# Interface edits in a minibinder against Enterococcus TdcF

The binder covers a largely helical surface of the Enterococcus TdcF protein, where charged and polar side chains surround a hydrophobic patch. All structures and outcomes here are computed predictions and may not reflect real binding.

Target sequence: MSDKLVQPVGPYSLVRRAGSLLFVSGQLGIDPQTNQLVGGVEKQLSLAIQNVQRILASEGAALSDVVKTTVLLADMDDFKTVNDLYAIYFKEPYPARSTYAVKTLPLHARVEIEVIAQCNE

Starting 67-residue minibinder: LKLLGVSLEFKEVNGRKYIKITLRYRDEKTGRIIDFPVIIPADDDDYDKEYLVIVHKNMTVDVYAIN

Predicted starting complex, target first:
């Protein structure tokens, strides 16, 4: 395994397998090379999804295996921008999705995404 | 994972422009082909450029305009 994943900073797993389901912890737009949050909601979302992709790949899965997403925003005014970029990453059949705003995100991020994927052993 | 290929295409959604780079891998345990898209915000000037794409071991890319 590459071990170039963005590592947990607390008491949680990046991913847990339960049967055929993979539960991926919420990902931020952190650059795995610098370990720094990037600027801007578009760059953050793109990188957060790439971090999800790397975690899924470590388990033999891909974005096409994702069945549920939860997208957390610092500000619902970012919804259109987030949705447009999301539509490039996720294709039909789309994951079920929840999107909502929160008071603050870790590191004062603009966006966080967590996923559940279905991928057999 | 084994990298099989890299492609680059331009995308536009609701007036927002992007460069989409797709890394194609084979999972050597299962033989599965896995596409790994990387989407980068772009502007009008970026559509006329040529790019050097560097793919790193950890499935990250660096993209440089070369003109």
């Amino acid at each position: 395994m590459s071990d170039k994943l963005v590592q947990p900073v607390g008491p949680y797993s990046l991913v847990r397998r339960a049967g055929s389901l993979l539960f991926v912890s919420g990902q931020l737009g952190i650059d795995p090379q610098t370990n720094q949050l990037v600027g801007g909601v578009e760059k953050q979302l793109s990188l957060a999804i790439q971090n999800v992709q790397r975690i899924l790949a470590s388990e033999g899965a891909a974005l096409s295996d994702v069945v549920k997403t939860t997208v957390l925003l610092a500000d619902m005014d970012d919804f259109k921008t987030v949705n447009d970029l999301y539509a490039i990453y996720f294709k039909e059949p789309y994951p079920a999705r929840s999107t909502y705003a929160v008071k603050t995100l870790p590191l004062h991020a603009r966006v966080e995404i967590e996923v559940i994927a279905q991928c057999n052993e | 994972l084994k990298l099989l290929g890299v492609s680059l295409e331009f995308k536009e959604v609701n007036g927002r422009k992007y460069i989409k780079i797709t890394l194609r891998y084979r999972d050597e345990k299962t033989g599965r082909i896995i596409d790994f898209p990387v989407i980068i915000p772009a502007d009008d000037d970026d559509y006329d450029k040529e790019y050097l794409v560097i793919v790193h071991k950890n499935m990250t890319v660096d993209v440089y305009a070369i003109n």

The binder's third strand makes backbone hydrogen bonds to target S46, Q53 and Y89. Binder Y18 and I39 meet the hydrophobic patch around target L85 and I88, while binder R16 and R32 pair with target D84 and D65, respectively.

Trial 1. The F36->I/P41->T/H56->Y variant is predicted to bind more weakly than the starting design. On strand 3, I36 keeps target Q53 but loses the ring's contacts with Q50 and R54, and T41 only grazes target E42. Binder Y56 reaches target M1, which apparently does not compensate.

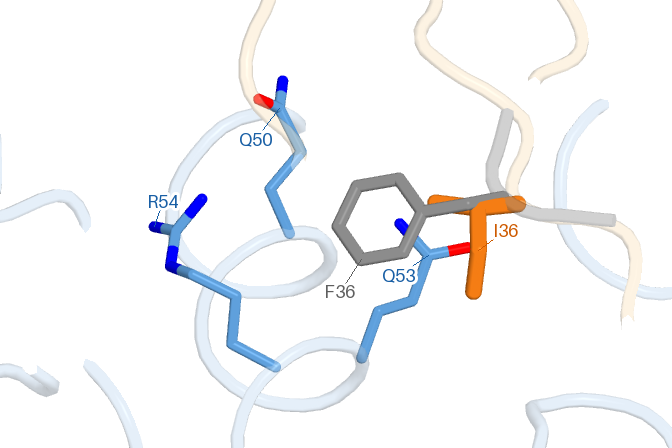
F36->I beside target Q50, Q53 and R54, with the old side chain gray, the new one orange and target residues blue. Throughout, dashed lines are the polar contacts of just the one model drawn; the discussion ignores those that don't recur across predictions.

Trial 2. What V13->Y/R16->K does to predicted binding is leave it about the same. The larger Y13 on strand 1 adds target A87. On strand 2, K16 keeps the salt bridge to target D84 but loses T81. Gains and losses may cancel, and the starting design stays.

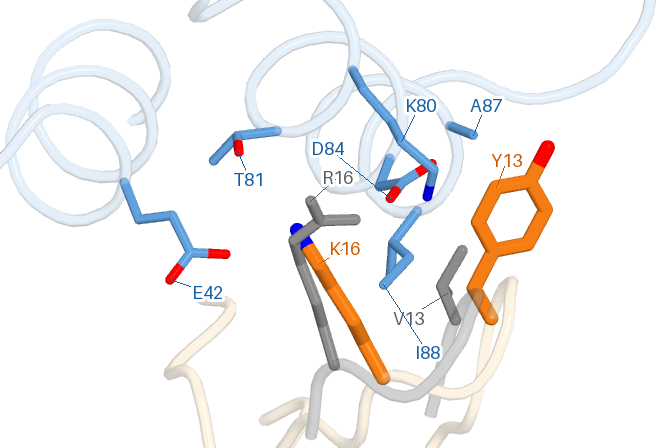
V13->Y/R16->K near target T81, D84, A87 and I88.

Trial 3. Once D27->Y/I34->V/F36->I is in the sequence, predicted affinity is higher. Where D27 on strand 2 hardly reached the target, Y27 lies against target A57, G60 and A61 and hydrogen-bonds to the A61 backbone. Binder V34 settles against target A62, while I36 loses packing. A flat ring plausibly suits these small target residues, though no edit is isolated. All three carry forward.

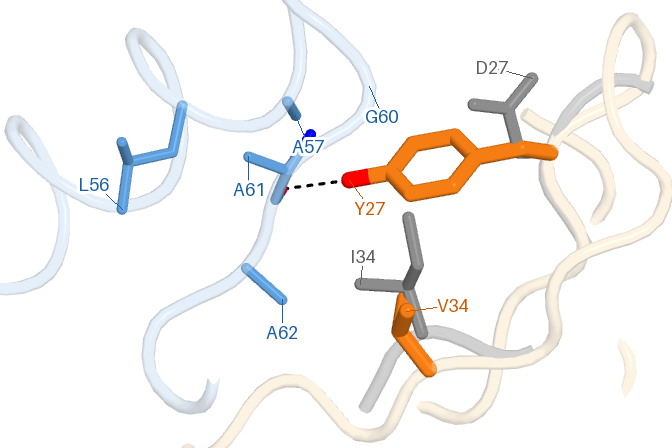
D27->Y/I34->V beside target A57, G60, A61 and A62.

Trial 4. For N14->R/N58->W/M59->Y, modelled binding is far weaker than that of the best design so far. In the binder's loops, R14 gains a salt bridge to target D84 as R16 loses its own, and W58 loses a hydrogen bond to the target K4 backbone. Binder Y59 keeps methionine's partners. The arginines may compete, and the rings may disturb nearby hydrogen bonds.

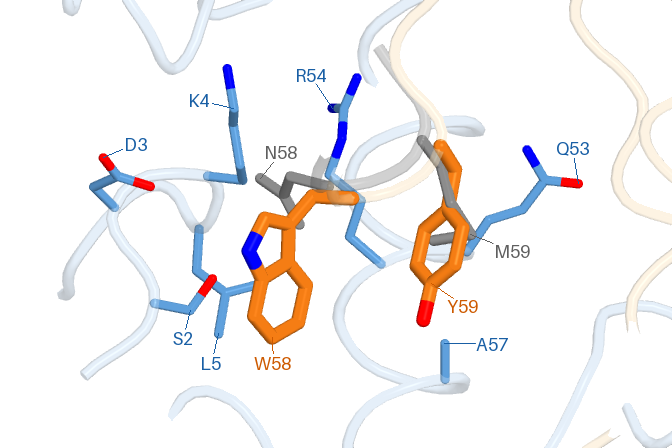
N58->W/M59->Y near target K4, R54 and A57.

Trial 5. The expected effect of R16->K/K20->Q/M59->N is to weaken binding greatly. Binder K16 switches from target D84 to E42, and Q20 withdraws from target I88. On strand 5, the short, polar N59 gives up methionine's packing against target R54 and A57. Reduced nonpolar contact is a possible cause.

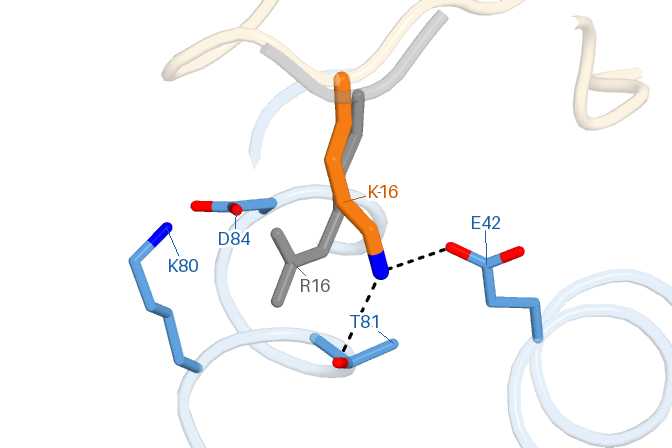
R16->K with target E42, T81 and D84.

Trial 6. With R16->E/Y18->R/Y27->I in place, computed affinity is far lower. Binder E16 loses steady contact, perhaps repelled by target D84. Binder R18 pairs with target E42 but abandons L85 and I88, and I27 retains only target G60.

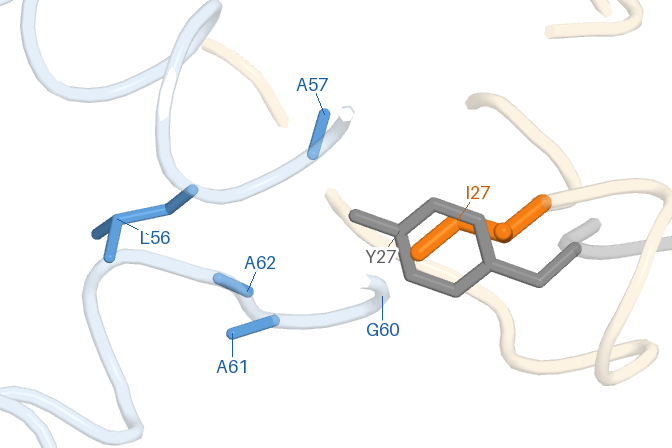
Y27->I beside target A57, G60 and A61.

Trial 7. The Y18->M/Y27->R variant is predicted to bind far more weakly than the best design so far. It cannot be placed reliably on the target, so its contacts are unknown. Both tyrosines combined packing with a hydrogen bond, which may be hard to replace.

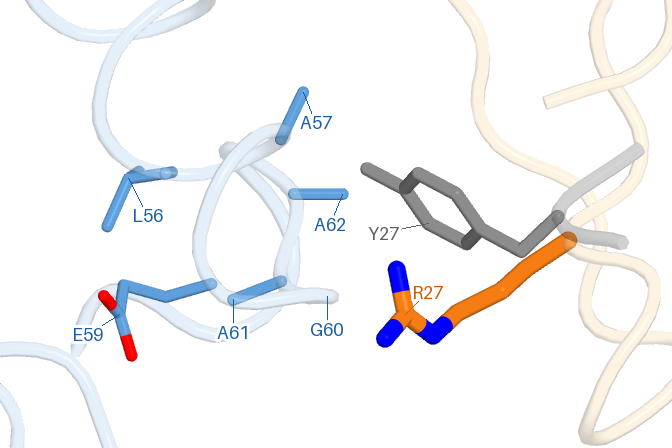
Y27->R with target A57, E59, G60 and A61.

Trial 8. What N14->Q/R32->I does to modelled binding is weaken it sharply. No dependable binding arrangement emerges. Binder N14 had bonded to target D84, and R32 on strand 3 to target D65 and the G60 backbone. Isoleucine's side chain can supply neither that salt bridge nor that hydrogen bond.

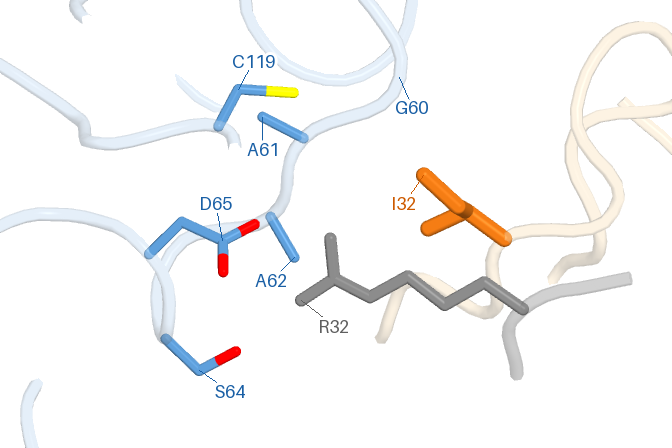
R32->I near target G60 and D65.

Trial 9. Once K11->E/N14->T/R16->Q is introduced, expected affinity is far lower. Binder E11 rests on target I88 and T14 hydrogen-bonds to target K80 and D84, but the neutral Q16 loses target T81 and D84. Removing a positive charge beside this acidic site may outweigh the gains.

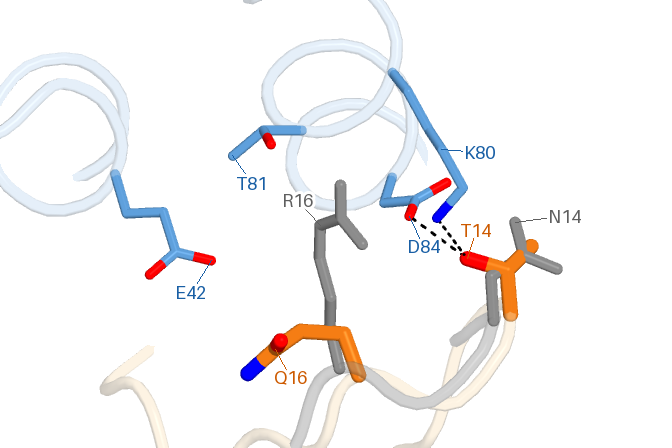
N14->T/R16->Q with target E42, K80, T81 and D84.

Trial 10. For Y27->E/R32->E/V34->I, predicted binding is far weaker than that of the best design so far. The complex is too uncertain for contacts to be read. The edits remove the ring covering target G60 and put a negative charge where binder R32 met target D65, suggesting lost packing and repulsion.

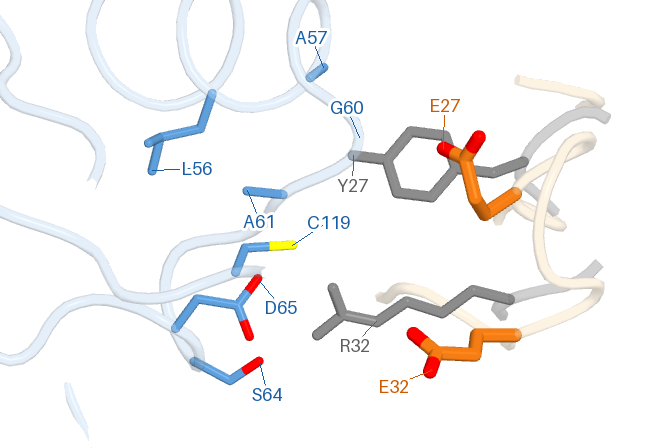
Y27->E/R32->E laid onto the earlier design's pose, near target G60, A61 and D65.

Trial 11. The computed effect of V13->Y/R16->K, now made on the trial 3 design, is to weaken binding. Binder Y13 again adds target A87, but K16 exchanges target T81 and D84 for E42, and binder Y18 and P41 lose some packing. The same edits were neutral in trial 2, so their effect seems to depend on the surrounding sequence.

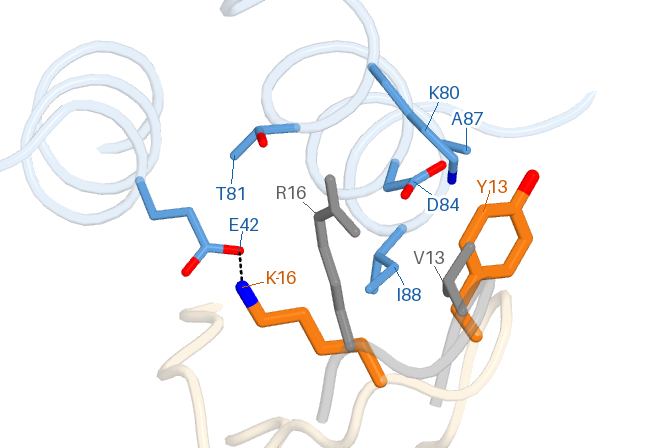
V13->Y/R16->K near target E42, D84, A87 and I88.

Trial 12. With R16->T/R32->H/N58->F in the sequence, modelled affinity is far lower. The binder's position is unresolved. Both salt-bridging arginines are gone, along with the asparagine that bonded to the target K4 backbone, and any of these losses could contribute.

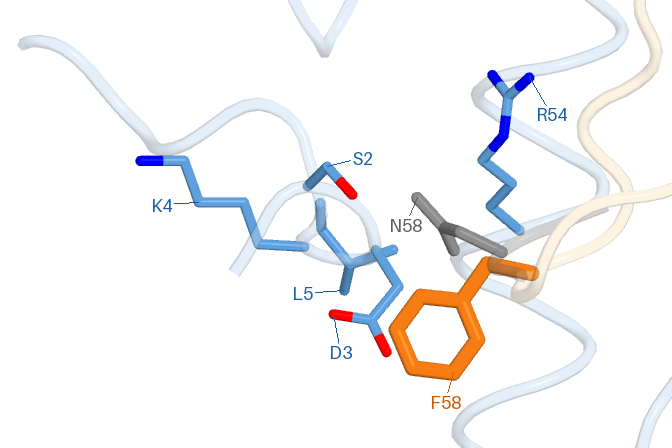
N58->F beside target S2, K4 and R54.

Trial 13. The P37->L/I39->P variant is predicted to bind more strongly than the best design so far. On strand 3, L37 keeps the backbone hydrogen bond to target Q53. Binder P39, lacking an amide hydrogen, still touches target I88 and Y89 but loses the backbone bonds to S46 and Y89. These local changes do not explain the gain. Elsewhere, binder L1 reaches target A57 and R16 pairs with target E42. Both edits carry forward.

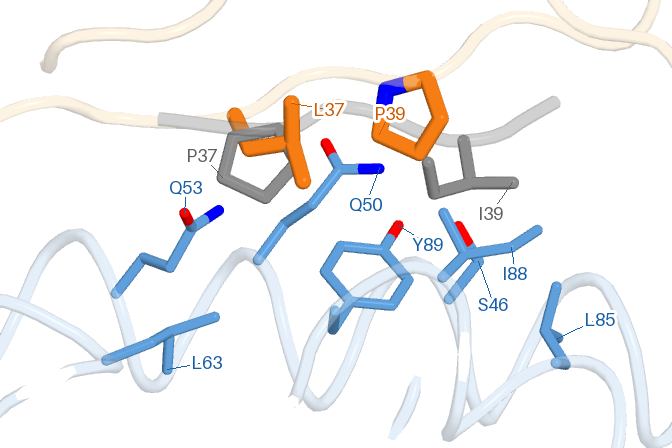
P37->L/I39->P with target S46, Q53, I88 and Y89.

Trial 14. What R16->F/D35->L/M59->D does to expected binding is weaken it greatly. Binder F16 loses the salt bridge to target E42, and D59 leaves target R54 and A57 for K4. Binder position 35 makes little contact either way, so the other edits seem likelier causes.

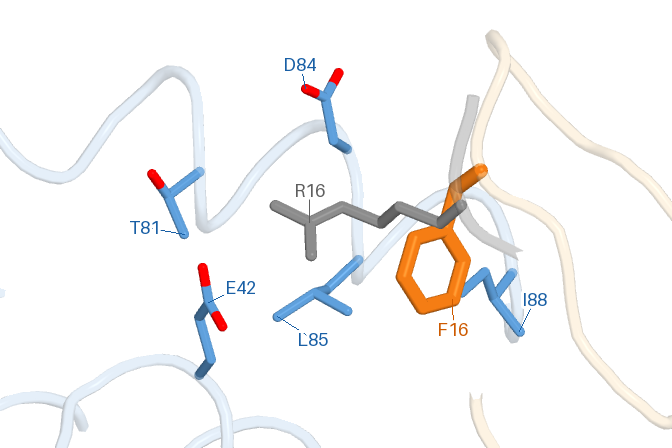
R16->F near target E42, T81 and D84.

Trial 15. Once V13->Y/R16->K/Y27->D is in place, predicted affinity is lower. Binder Y13 trades target I88 for D84, K16 keeps the salt bridge to target E42 but leaves D84, and D27 retains only target G60. Thinner packing may account for the decline.

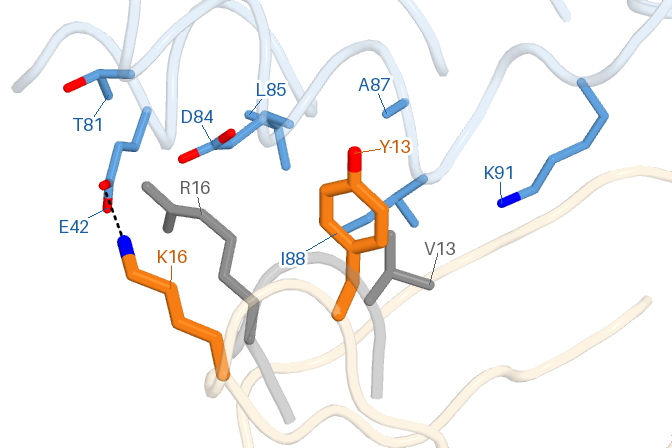
V13->Y/R16->K beside target E42, D84, A87 and I88.

Trial 16. For Y18->W/Y27->H/L37->R, computed binding is weaker than that of the best design so far. Binder W18 adds target L85, while H27 and R37 hydrogen-bond to the backbones of target S58 and Y89, respectively. However, R37 sits near the like-charged target K91 and binder I36 loses packing, which may outweigh the added contacts.

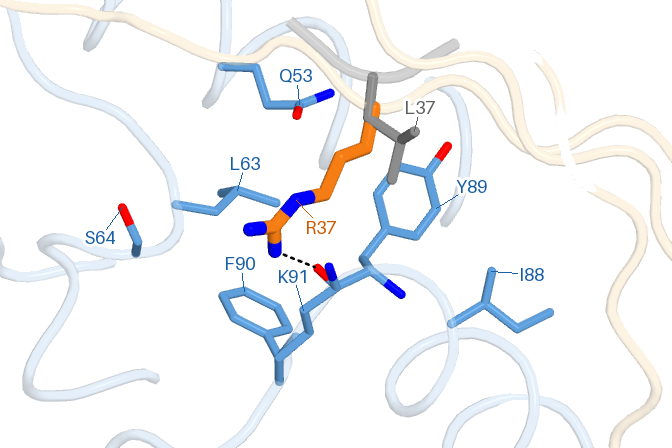
L37->R with target Q53, Y89 and K91.

Trial 17. The predicted effect of L1->A/P39->I/A65->V is to strengthen binding. Binder I39 regains backbone hydrogen bonds to target S46 and Y89 and packing against L85. Binder A1 loses target A57, and position 65 on strand 5 makes no steady contact before or after. Restoring isoleucine is a plausible cause, though it is not tested alone. All three edits are kept.

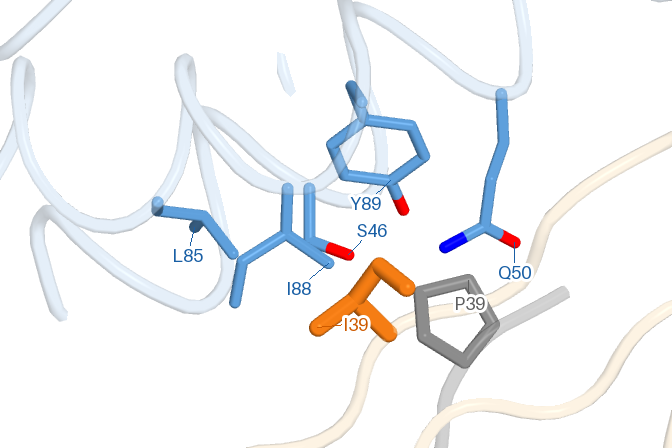
P39->I beside target S46, L85, I88 and Y89.

The trial 17 design is the best overall, with a confidently modelled interface and far stronger predicted binding than the start. Its net edits are L1->A/D27->Y/I34->V/F36->I/P37->L/A65->V.

Final sequence: AKLLGVSLEFKEVNGRKYIKITLRYRYEKTGRIVDILVIIPADDDDYDKEYLVIVHKNMTVDVYVIN

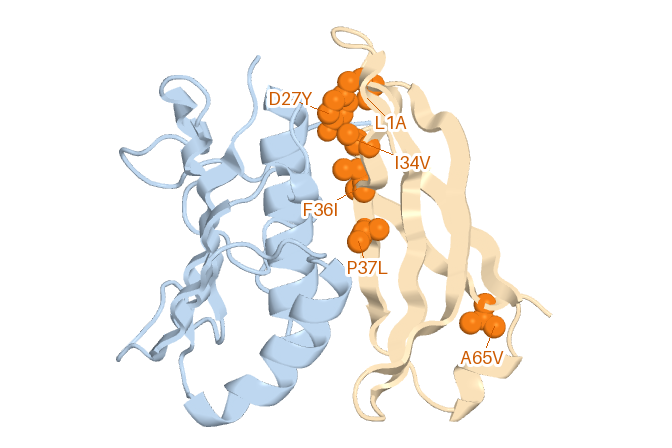
The final complex, with the target pale blue, the binder pale orange and side chains that differ from the start as orange spheres.

The predictions favor a binder whose third strand hydrogen-bonds through its backbone at positions 37 and 39 to target Q53, S46 and Y89, with aliphatic side chains at both. Binder V13, Y18 and I39 cover the hydrophobic patch around target I88. Also favored are tyrosine at binder position 27 against the target G60 loop, arginine at 32 for target D65, arginine at 16 near target E42 and D84, asparagine at 14 for target D84, and methionine at 59 against target R54 and A57.

Because edits came in groups, these preferences are inferences. The predictions argue against removing the positive charge at binder position 16 or 32, replacing Y18 or Y27, putting large rings at 58 or short polar residues at 59, and adding positive charge at 37 beside target K91.